Student: What is the target, and where does the antibody sit on it?

Tutor: It is a putative MarR family transcriptional regulator from Rhodococcus. The site is mostly helical, with a loop and a little strand surface. All structures and outcomes here are computed rather than measured, so real binding may differ.

Student: The target sequence is: MERSRGLPTDRPAVGQLLVRLLHEFRRELSEPMAARGYGDIRPPHLQIFGNIGWDGRRLTEIAARAELSLSAASELINDLEELGYVERVPDARDRRAKLVVPTVRGRQALQDAAVRVAEIERHWGSLVGHDRFDDACYLLSSLLDELNPEGR

The starting antibody Fv is: VH: QVQLVQSGAEVKKPGSSVKVSCKASGGYFRYFEYHWVRQAPGQGLEWMGGIDPKDGTTDYNQRFKGRVTITADESTSTAYMELSSLRSEDTAVYYCARLENSWFGLTVIAYWGQGTLVTVSS VL: DIVMTQTPLSLSVTPGQPASISCRSSQSKVSPYVSALYHWYLQKPGQSPQLLIYFTSYRASGVPDRFSGSGSGTDFTLKISRVEAEDVGVYYCMQQLGSLYTFGQGTKLEIK

Modelled complex:
């Protein structure tokens, strides 16, 4: 069935779908994580925290991955450091540079969050059919590859 | 639902090479890492190396560095492990395995192929 | 070189009784900033290995709750609260440290 030109009339536009789904994802992640003692991590922190990696990264790389300015990324990293999730340490290869690495608490939070994300995936898949859910996610992945062929 | 189907058993002479294939079903091959683990008869598991098909990045166990080459072909959804300069000690079952992805870059070897017996004898 | 040491290497257990397998790593870090992750695998007779426990204590999908993992630092434990016949096989701990993967020697579990 062909659609009329312009915005769809029988579903939300893609931007609205993405915003609504992101809101639902964050709620399903944040509530159980708060119950585990991570309630001090707020939505802006999630954008940064997810890009630090298990073994840490330089701030410039974290900012690039999170699509934030260096100053915005630095402020969020300062917050996470004050909350005890990350620390800045000298880079062994270049002592003038710093790595942002997760602390013991930060690593535990990453593990607990990864498990919760897997639970969200299973739950959402059960609502629409697991094969259909996977196909939708891989379609979105393919779209991202086409929009940014050098990867992000 | 992922299946990893490996090539069949092989008998090789010392000094030759073997190339084992691992075809992944379920689609989306480029989004996962593929690793190789071997098991000599009556012995434990030994990690050999792995590949990320997206950019071709490989990591190898130092015990095999120089003899093992791991490659991936996105067009056929197939990972390969080639072991050169074979010795009788290389007689083993060779498994391919796929990582399970995580949102935060945390991964774990979660899915295994059926194994490929490689016998090295003169 | 990293060594993962399992004890015992062999267990013979009466059905319904508990079992416990220990795993110790010689090294949990390669630098102050690169820390290890720990997992357990079961290889049933004639089968490929299967993931049992990941991130020290989380059960893989389909794994019964009689299996539990615990540990910290370099010392890790897999427990089976009530051994059943289908639990026969070889149990491997595995350390992931950076890009390096190291298996323990394995622990063979048999039923008396």
């Amino acid at each position: 069935m062909e659609r009329s030109r312009g915005l769809p009339t029988d579903r939300p536009a893609v931007g609205q779908l993405l915003v609504r789904l992101l809101h639902e994802f964050r709620r399903e992640l944040s509530e159980p994580m708060a119950a585990r003692g991570y309630g001090d991590i707020r939505p802006p922190h999630l954008q940064i925290f997810g890009n630090i990696g298990w073994d840490g990264r330089r701030l410039t790389e974290i900012a690039a991955r999170a699509e934030l300015s260096l100053s915005a990324a630095s402020e969020l990293i300062n917050d996470l450091e004050e909350l005890g999730y990350v620390e800045r340490v000298p880079d062994a290869r270049d002592r003038r540079a710093k790595l942002v690495v997760p602390t013991v608490r930060g690593r535990q939070a990453l593990q607990d969050a990864a498990v919760r994300v897997a639970e969200i995936e299973r739950h959402w898949g059960s609502l629409v059919g697991h094969d259909r859910f996977d196909d939708a996610c891989y379609l979105l992945s393919s779209l991202l590859d086409e929009l940014n062929p050098e990867g992000r | 639902q992922v299946q990893l189907v490996q090539s069949g058993a092989e008998v090789k002479k010392p000094g030759s090479s073997v190339k084992v294939s691992c075809k992944a079903s379920g689609g989306y091959f480029r989004y996962f890492e593929y690793h190789w683990v071997r098991q000599a008869p009556g012995q434990g598991l030994e990690w050999m190396g792995g590949i990320d098909p997206k950019d071709g990045t490989t990591d190898y166990n130092q015990r095999f560095k120089g003899r093992v080459t791991i490659t991936a072909d996105e067009s056929t959804s197939t990972a390969y492990m080639e072991l050169s300069s074979l010795r009788s000690e290389d007689t083993a079952v060779y498994y391919c395995a796929r990582l399970e992805n995580s949102w935060f870059g945390l991964t774990v070897i979660a899915y295994w192929g059926q194994g490929t017996l490689v016998t090295v004898s003169s | 070189d990293i060594v993962m040491t399992q004890t015992p290497l062999s267990l013979s257990v009466t059905p319904g009784q508990p079992a416990s397998i220990s795993c110790r790593s010689s090294q949990s870090k390669v630098s102050p900033y690169v820390s290890a992750l720990y997992h357990w695998y079961l290889q049933k007779p004639g089968q490929s290995p299967q993931l049992l426990i990941y991130f020290t204590s989380y059960r893989a999908s389909g794994v019964p709750d009689r299996f539990s993992g615990s540990g910290s630092g370099t010392d890790f434990t897999l427990k089976i609260s009530r051994v059943e016949a289908e639990d026969v096989g070889v149990y491997y701990c595995m350390q992931q440290l950076g890009s390096l993967y190291t298996f323990g020697q394995g622990t063979k579990l048999e039923i008396k």

How are the residues labelled?

Tutor: Numbering runs sequentially along each chain, without an antibody scheme. Binder residues carry VH or VL, and all others belong to the target.

Student: Is VH Tyr28→Arg predicted to bind worse than the start, our first incumbent?

Tutor: Yes, it is predicted to be worse. This CDR-H1 tyrosine hydrogen-bonds to target Asp135 and rests against Tyr138. Arginine could in principle pair with the aspartate, but the mutant has no reliable modelled structure, so blaming the lost ring is only an inference.

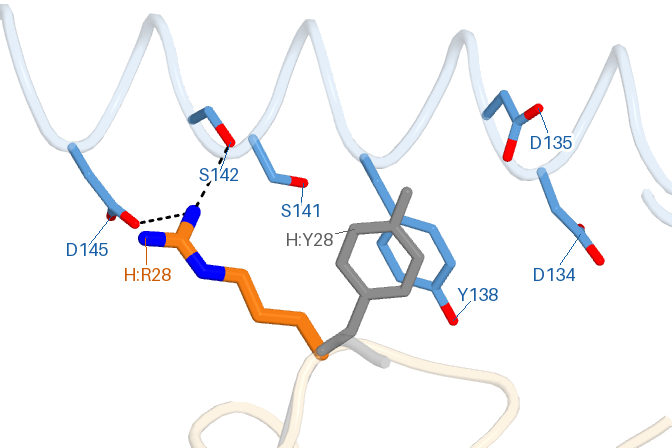
VH Tyr28→Arg near target Asp135 and Tyr138, with the old side chain gray, the new one orange and target residues blue. The close-ups each come from a single predicted structure, whose polar contacts are dashed; the text counts only contacts that most of the models share.

Student: If the binder carries VL Ala36→Leu, does predicted binding get stronger?

Tutor: No, it is expected to weaken sharply. The CDR-L1 alanine only grazes target Trp54. There may be no room for leucine, though the mutant's placement is too uncertain to show a clash.

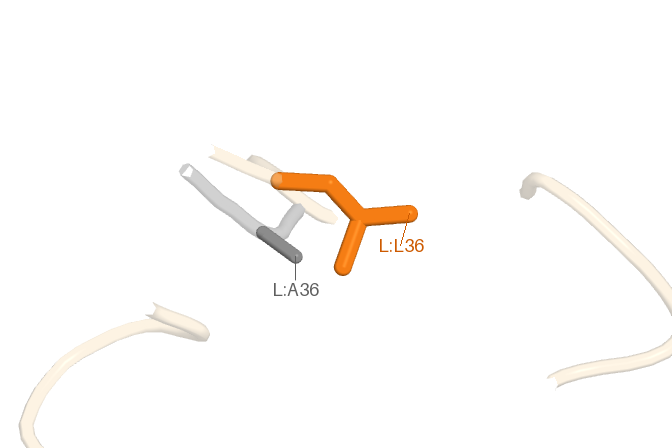
VL Ala36→Leu, with no target residue near enough to draw.

Student: Does VL Tyr58→Phe do anything to modelled binding?

Tutor: Yes, modelled binding weakens. This CDR-L2 tyrosine hydrogen-bonds to target Asp112 and leans on Val115. Phenylalanine lacks only the hydroxyl, which suggests the bond matters, although there is no dependable mutant structure to confirm it.

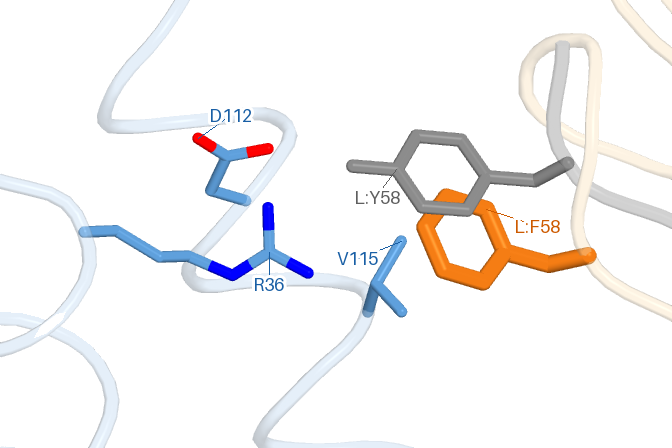
VL Tyr58→Phe beside target Arg36, Asp112 and Val115.

Student: How does VH Phe104→Gly compare with the incumbent in predicted affinity?

Tutor: It comes out ahead in the prediction and becomes the incumbent. The CDR-H3 phenylalanine lies against target Gly50, Leu110, Ala113 and Ala114, whereas glycine merely brushes the surface. However, neighbouring VH Trp103 gains contact with target Phe49, Gly50 and Ala113. Removing one ring, or freeing the backbone, probably lets the larger ring settle into this nonpolar patch.

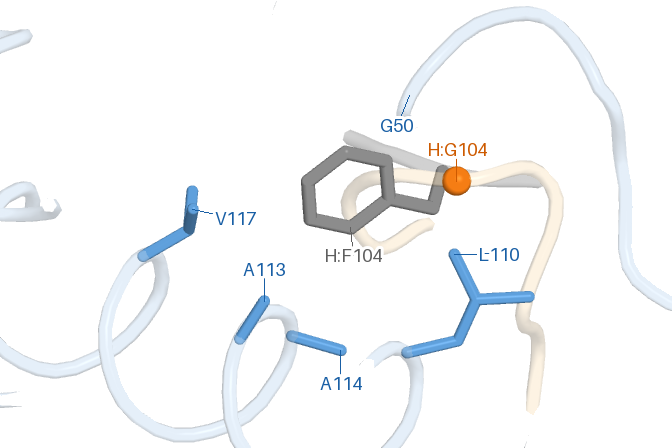
VH Phe104→Gly among target Gly50, Leu110, Ala113 and Ala114.

Student: True or false: with VL Phe55→Gln, predicted binding falls below the incumbent's.

Tutor: True, and the predicted drop is large. The CDR-L2 phenylalanine sits against target Gln111. A flexible, polar side chain may be a poor substitute for its flat face, but the mutant's contacts are uncertain.

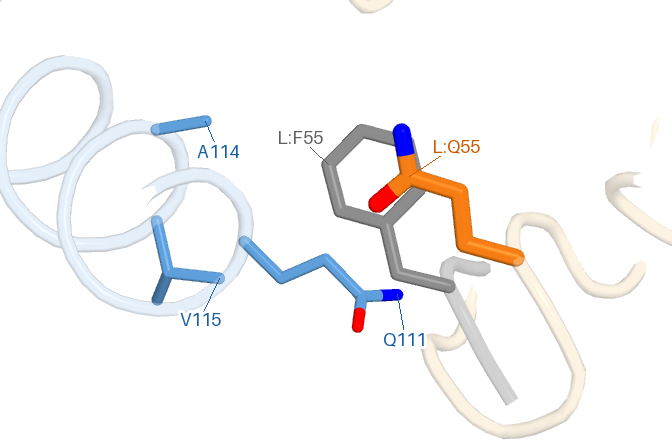
VL Phe55→Gln near target Gln111, Ala114 and Val115.

Student: With VL Tyr33→Thr, is the binder expected to be less sticky?

Tutor: No, it is expected to be about equally sticky, and the incumbent stays. The CDR-L1 tyrosine covers target Val89 and Val101. Threonine keeps only Val101, while VL Ser35 gains a hydrogen bond to target Arg107, which may offset the loss.

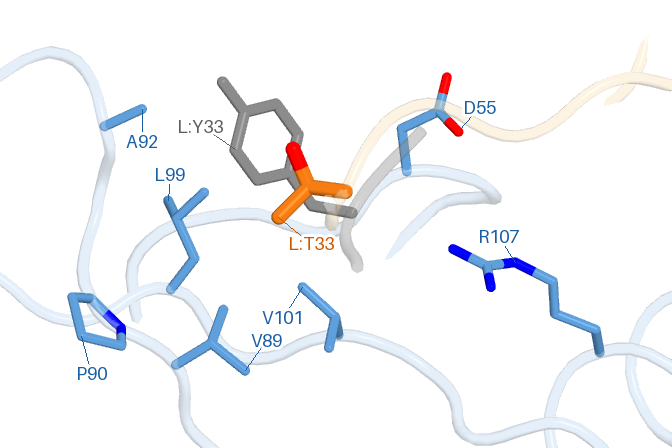
VL Tyr33→Thr near target Val89, Val101 and Arg107.

Student: Should we expect VL Phe55→Val to bind worse than the incumbent?

Tutor: Yes, far worse by prediction. Valine is nonpolar but short and branched, so it may not reach target Gln111 as the ring does. No trustworthy arrangement emerges to check that against.

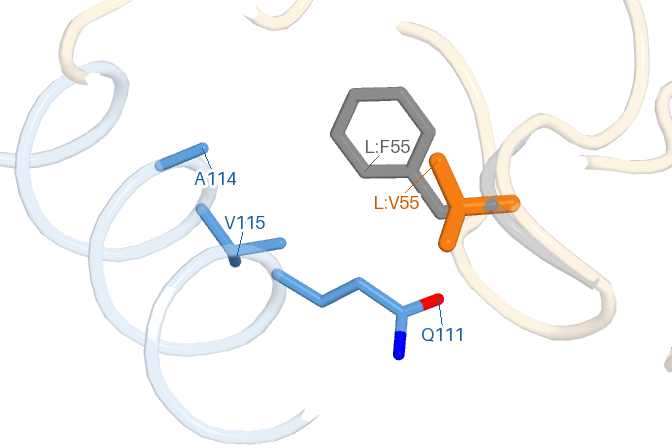
VL Phe55→Val beside target Gln111, Ala114 and Val115.

Student: Would VL Leu37→Tyr strengthen computed binding?

Tutor: No, computed binding weakens greatly. This CDR-L1 leucine nestles against target Trp54. Tyrosine may be too bulky there, though the mutant cannot be placed with confidence.

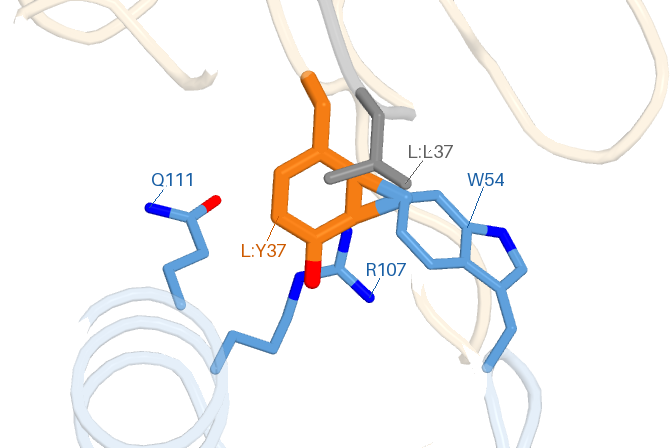
VL Leu37→Tyr near target Trp54, Arg107 and Gln111.

Student: Does VL Tyr58→Lys change predicted binding at all?

Tutor: Yes, it is predicted to weaken it. Lysine still touches target Val115, but loses the hydrogen bond to Asp112 and brings its positive charge near Arg36. VL Ser35 also loses its packing against target Arg107. The missing bond fits both mutations at this position, and repulsion may add to the cost here.

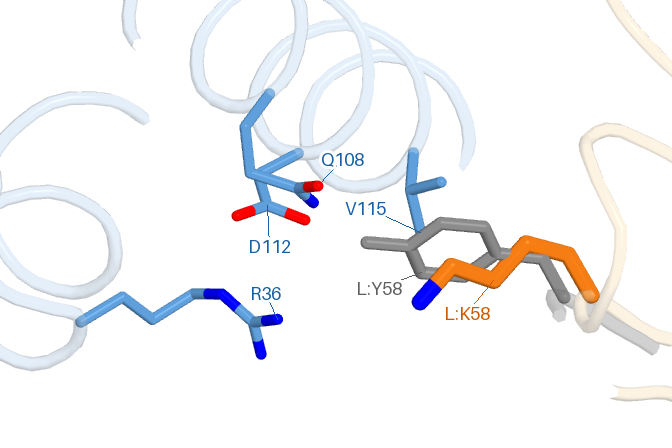
VL Tyr58→Lys among target Arg36, Asp112 and Val115.

Student: Where does VH Arg30→Leu stand against the incumbent in modelled affinity?

Tutor: Its modelled affinity falls short. The CDR-H1 arginine forms a salt bridge with target Asp145, while leucine finds no lasting contact. Losing the charge pair is the likely cause.

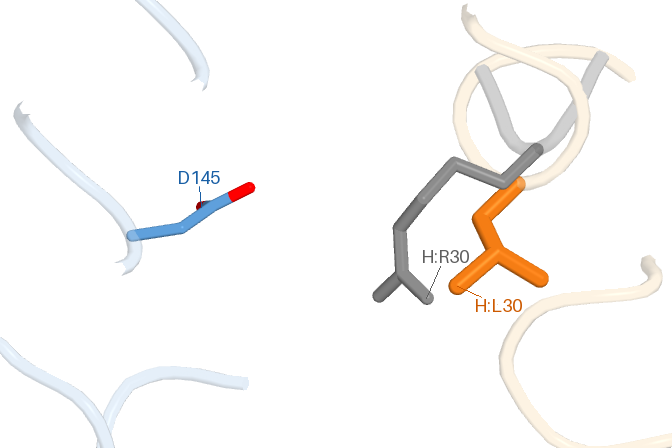
VH Arg30→Leu beside target Asp145.

Student: True or false: VH Phe32→His is predicted to bind less well than the incumbent.

Tutor: False; it is predicted to bind better, and it is carried forward. Both rings at this CDR-H1 position rest on target Tyr138, but histidine also hydrogen-bonds to it. Elsewhere, VH Trp103 gains contact with target Leu110, and VH Leu106 with target Gln111. A ring that adds a polar partner plausibly suits tyrosine better.

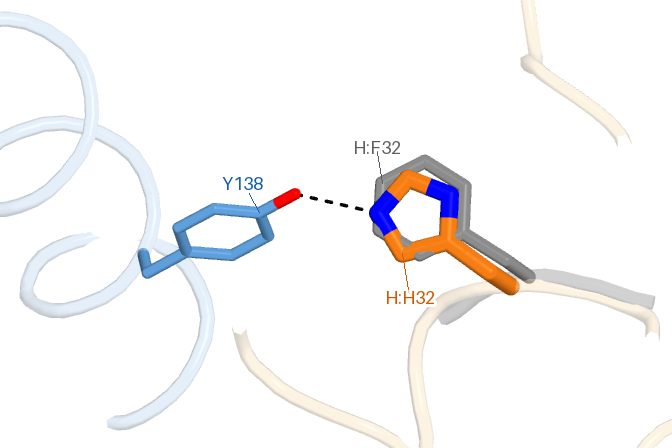
VH Phe32→His beside target Tyr138.

Student: Does VL Phe55→Met make the modelled binder less sticky?

Tutor: Yes, much less sticky as modelled. Methionine still meets target Gln111, yet VH Trp103 and VH Leu106 lose contact with target Leu110, and VL Ser35 with target Arg107. The ring may therefore help seat the wider interface.

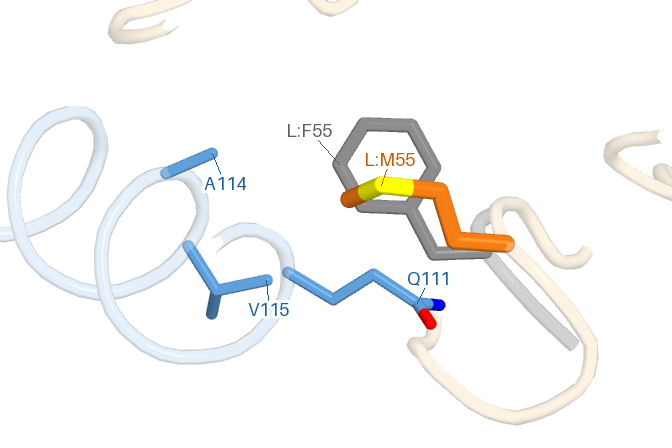
VL Phe55→Met near target Gln111, Ala114 and Val115.

Student: Is VH Ser102→Phe expected to bind worse than the incumbent?

Tutor: No, it is expected to bind better, and this mutant becomes the incumbent. The CDR-H3 serine hardly reaches target Ala114, whereas phenylalanine lies across Ala114 and Ala118. These small side chains probably leave a nonpolar shelf on the helix for the ring. That apparently outweighs a lost hydrogen bond from VH Tyr31 to the backbone of target Ser142.

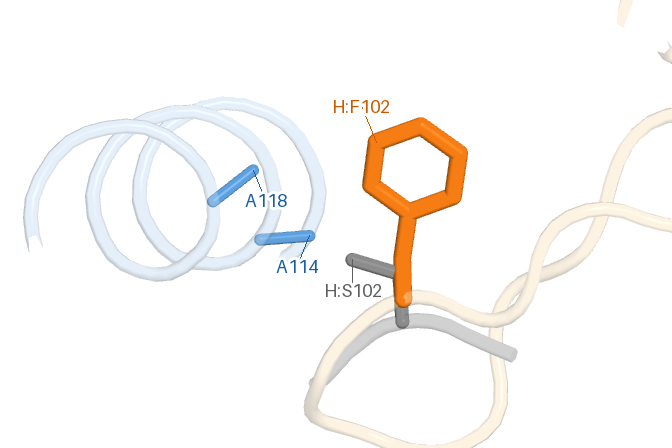
VH Ser102→Phe beside target Ala114 and Ala118.

Student: If the binder carries VL Tyr33→Trp, does predicted binding rise?

Tutor: No, predicted binding stays about the same, so the incumbent remains. Tryptophan keeps the contacts with target Val89 and Val101 and the backbone hydrogen bond to Arg107. Its larger ring finds no new partner.

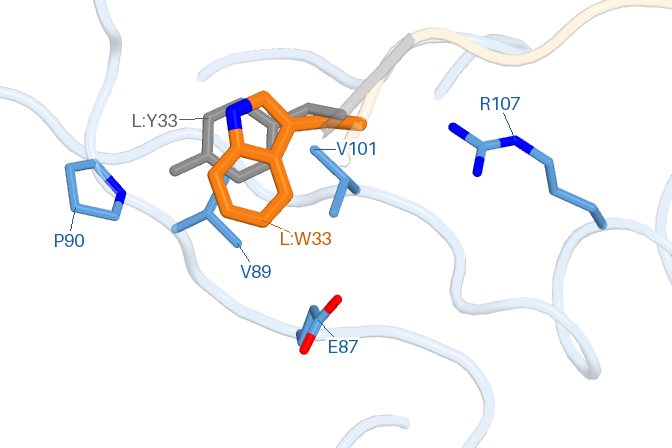
VL Tyr33→Trp near target Val89, Val101 and Arg107.

Student: Does VL Phe55→Leu have any effect on computed binding?

Tutor: Yes, computed binding is far weaker. In this incumbent the phenylalanine presses on target Gln111 and Val115, and leucine only skims them. VL Leu37 also loses contact with Gln111, and the framework residue VL Tyr54 with Val115. Given glutamine, valine and methionine too, the position seems to need the ring's shape, with hydrophobicity alone insufficient.

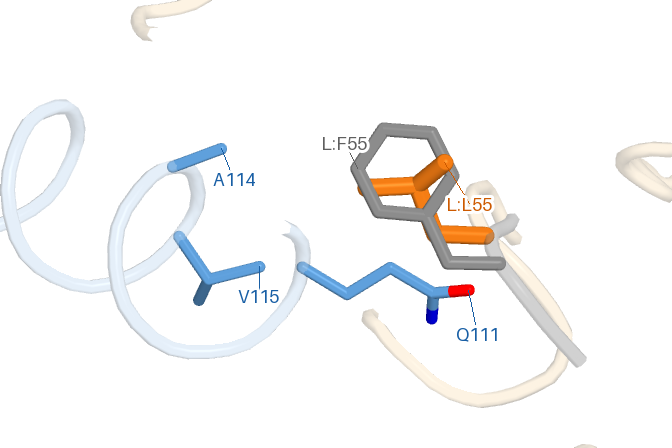
VL Phe55→Leu beside target Gln111, Ala114 and Val115.

Student: How does VL Ser35→Ala compare in predicted affinity?

Tutor: Its predicted affinity closely matches the incumbent's, and it is not adopted. Either residue at this CDR-L1 position makes a backbone hydrogen bond to target Trp54 and touches Arg107, so the hydroxyl looks dispensable. VL Tyr54 loses contact with target Val115 at no evident cost.

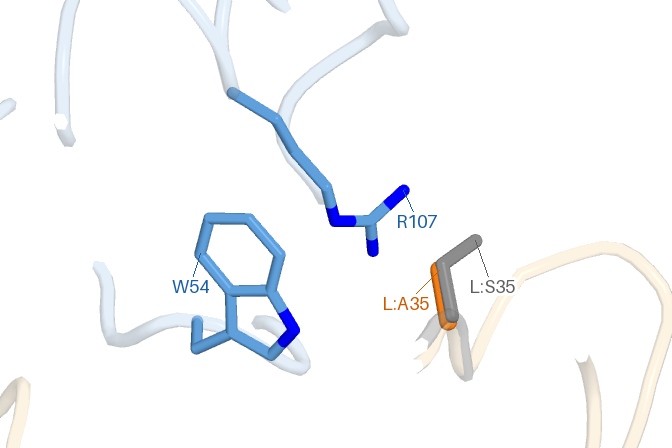
VL Ser35→Ala near target Trp54 and Arg107.

Student: Which design ranks highest overall?

Tutor: The one carrying VH Phe32→His/Ser102→Phe/Phe104→Gly. It is predicted to bind far better than the start, and its interface is modelled with confidence.

Its sequence is: VH: QVQLVQSGAEVKKPGSSVKVSCKASGGYFRYHEYHWVRQAPGQGLEWMGGIDPKDGTTDYNQRFKGRVTITADESTSTAYMELSSLRSEDTAVYYCARLENFWGGLTVIAYWGQGTLVTVSS VL: DIVMTQTPLSLSVTPGQPASISCRSSQSKVSPYVSALYHWYLQKPGQSPQLLIYFTSYRASGVPDRFSGSGSGTDFTLKISRVEAEDVGVYYCMQQLGSLYTFGQGTKLEIK

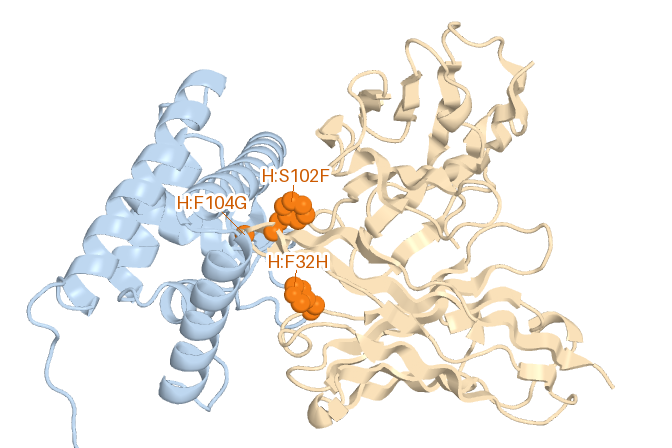
The final complex, with the target pale blue, the binder pale orange and side chains that differ from the start as orange spheres.

Student: What does this target want from a binder?

Tutor: In CDR-H3, the predictions favor rings on nonpolar helix surface: VH Phe102 over target Ala114 and Ala118, and VH Trp103 against target Phe49, Gly50, Ala113 and Val117. They prefer glycine to phenylalanine at VH 104, probably to give that tryptophan room.

In CDR-H1, they favor rings with polar groups, VH Tyr28 and VH His32, at target Tyr138. They also favor a positive VH Arg30 at target Asp145, which VH Tyr31 and VH Lys54 engage as well.

On the light chain, they favor VL Phe55 against target Gln111 and Val115, and VL Tyr58 with its hydroxyl for target Asp112. VL 33 tolerates threonine or tryptophan, and VL 35 tolerates alanine. They argue against lysine at VL 58, near target Arg36, and most strongly against replacing the VL Phe55 ring or adding bulk at VL Ala36 and VL Leu37, beside target Trp54.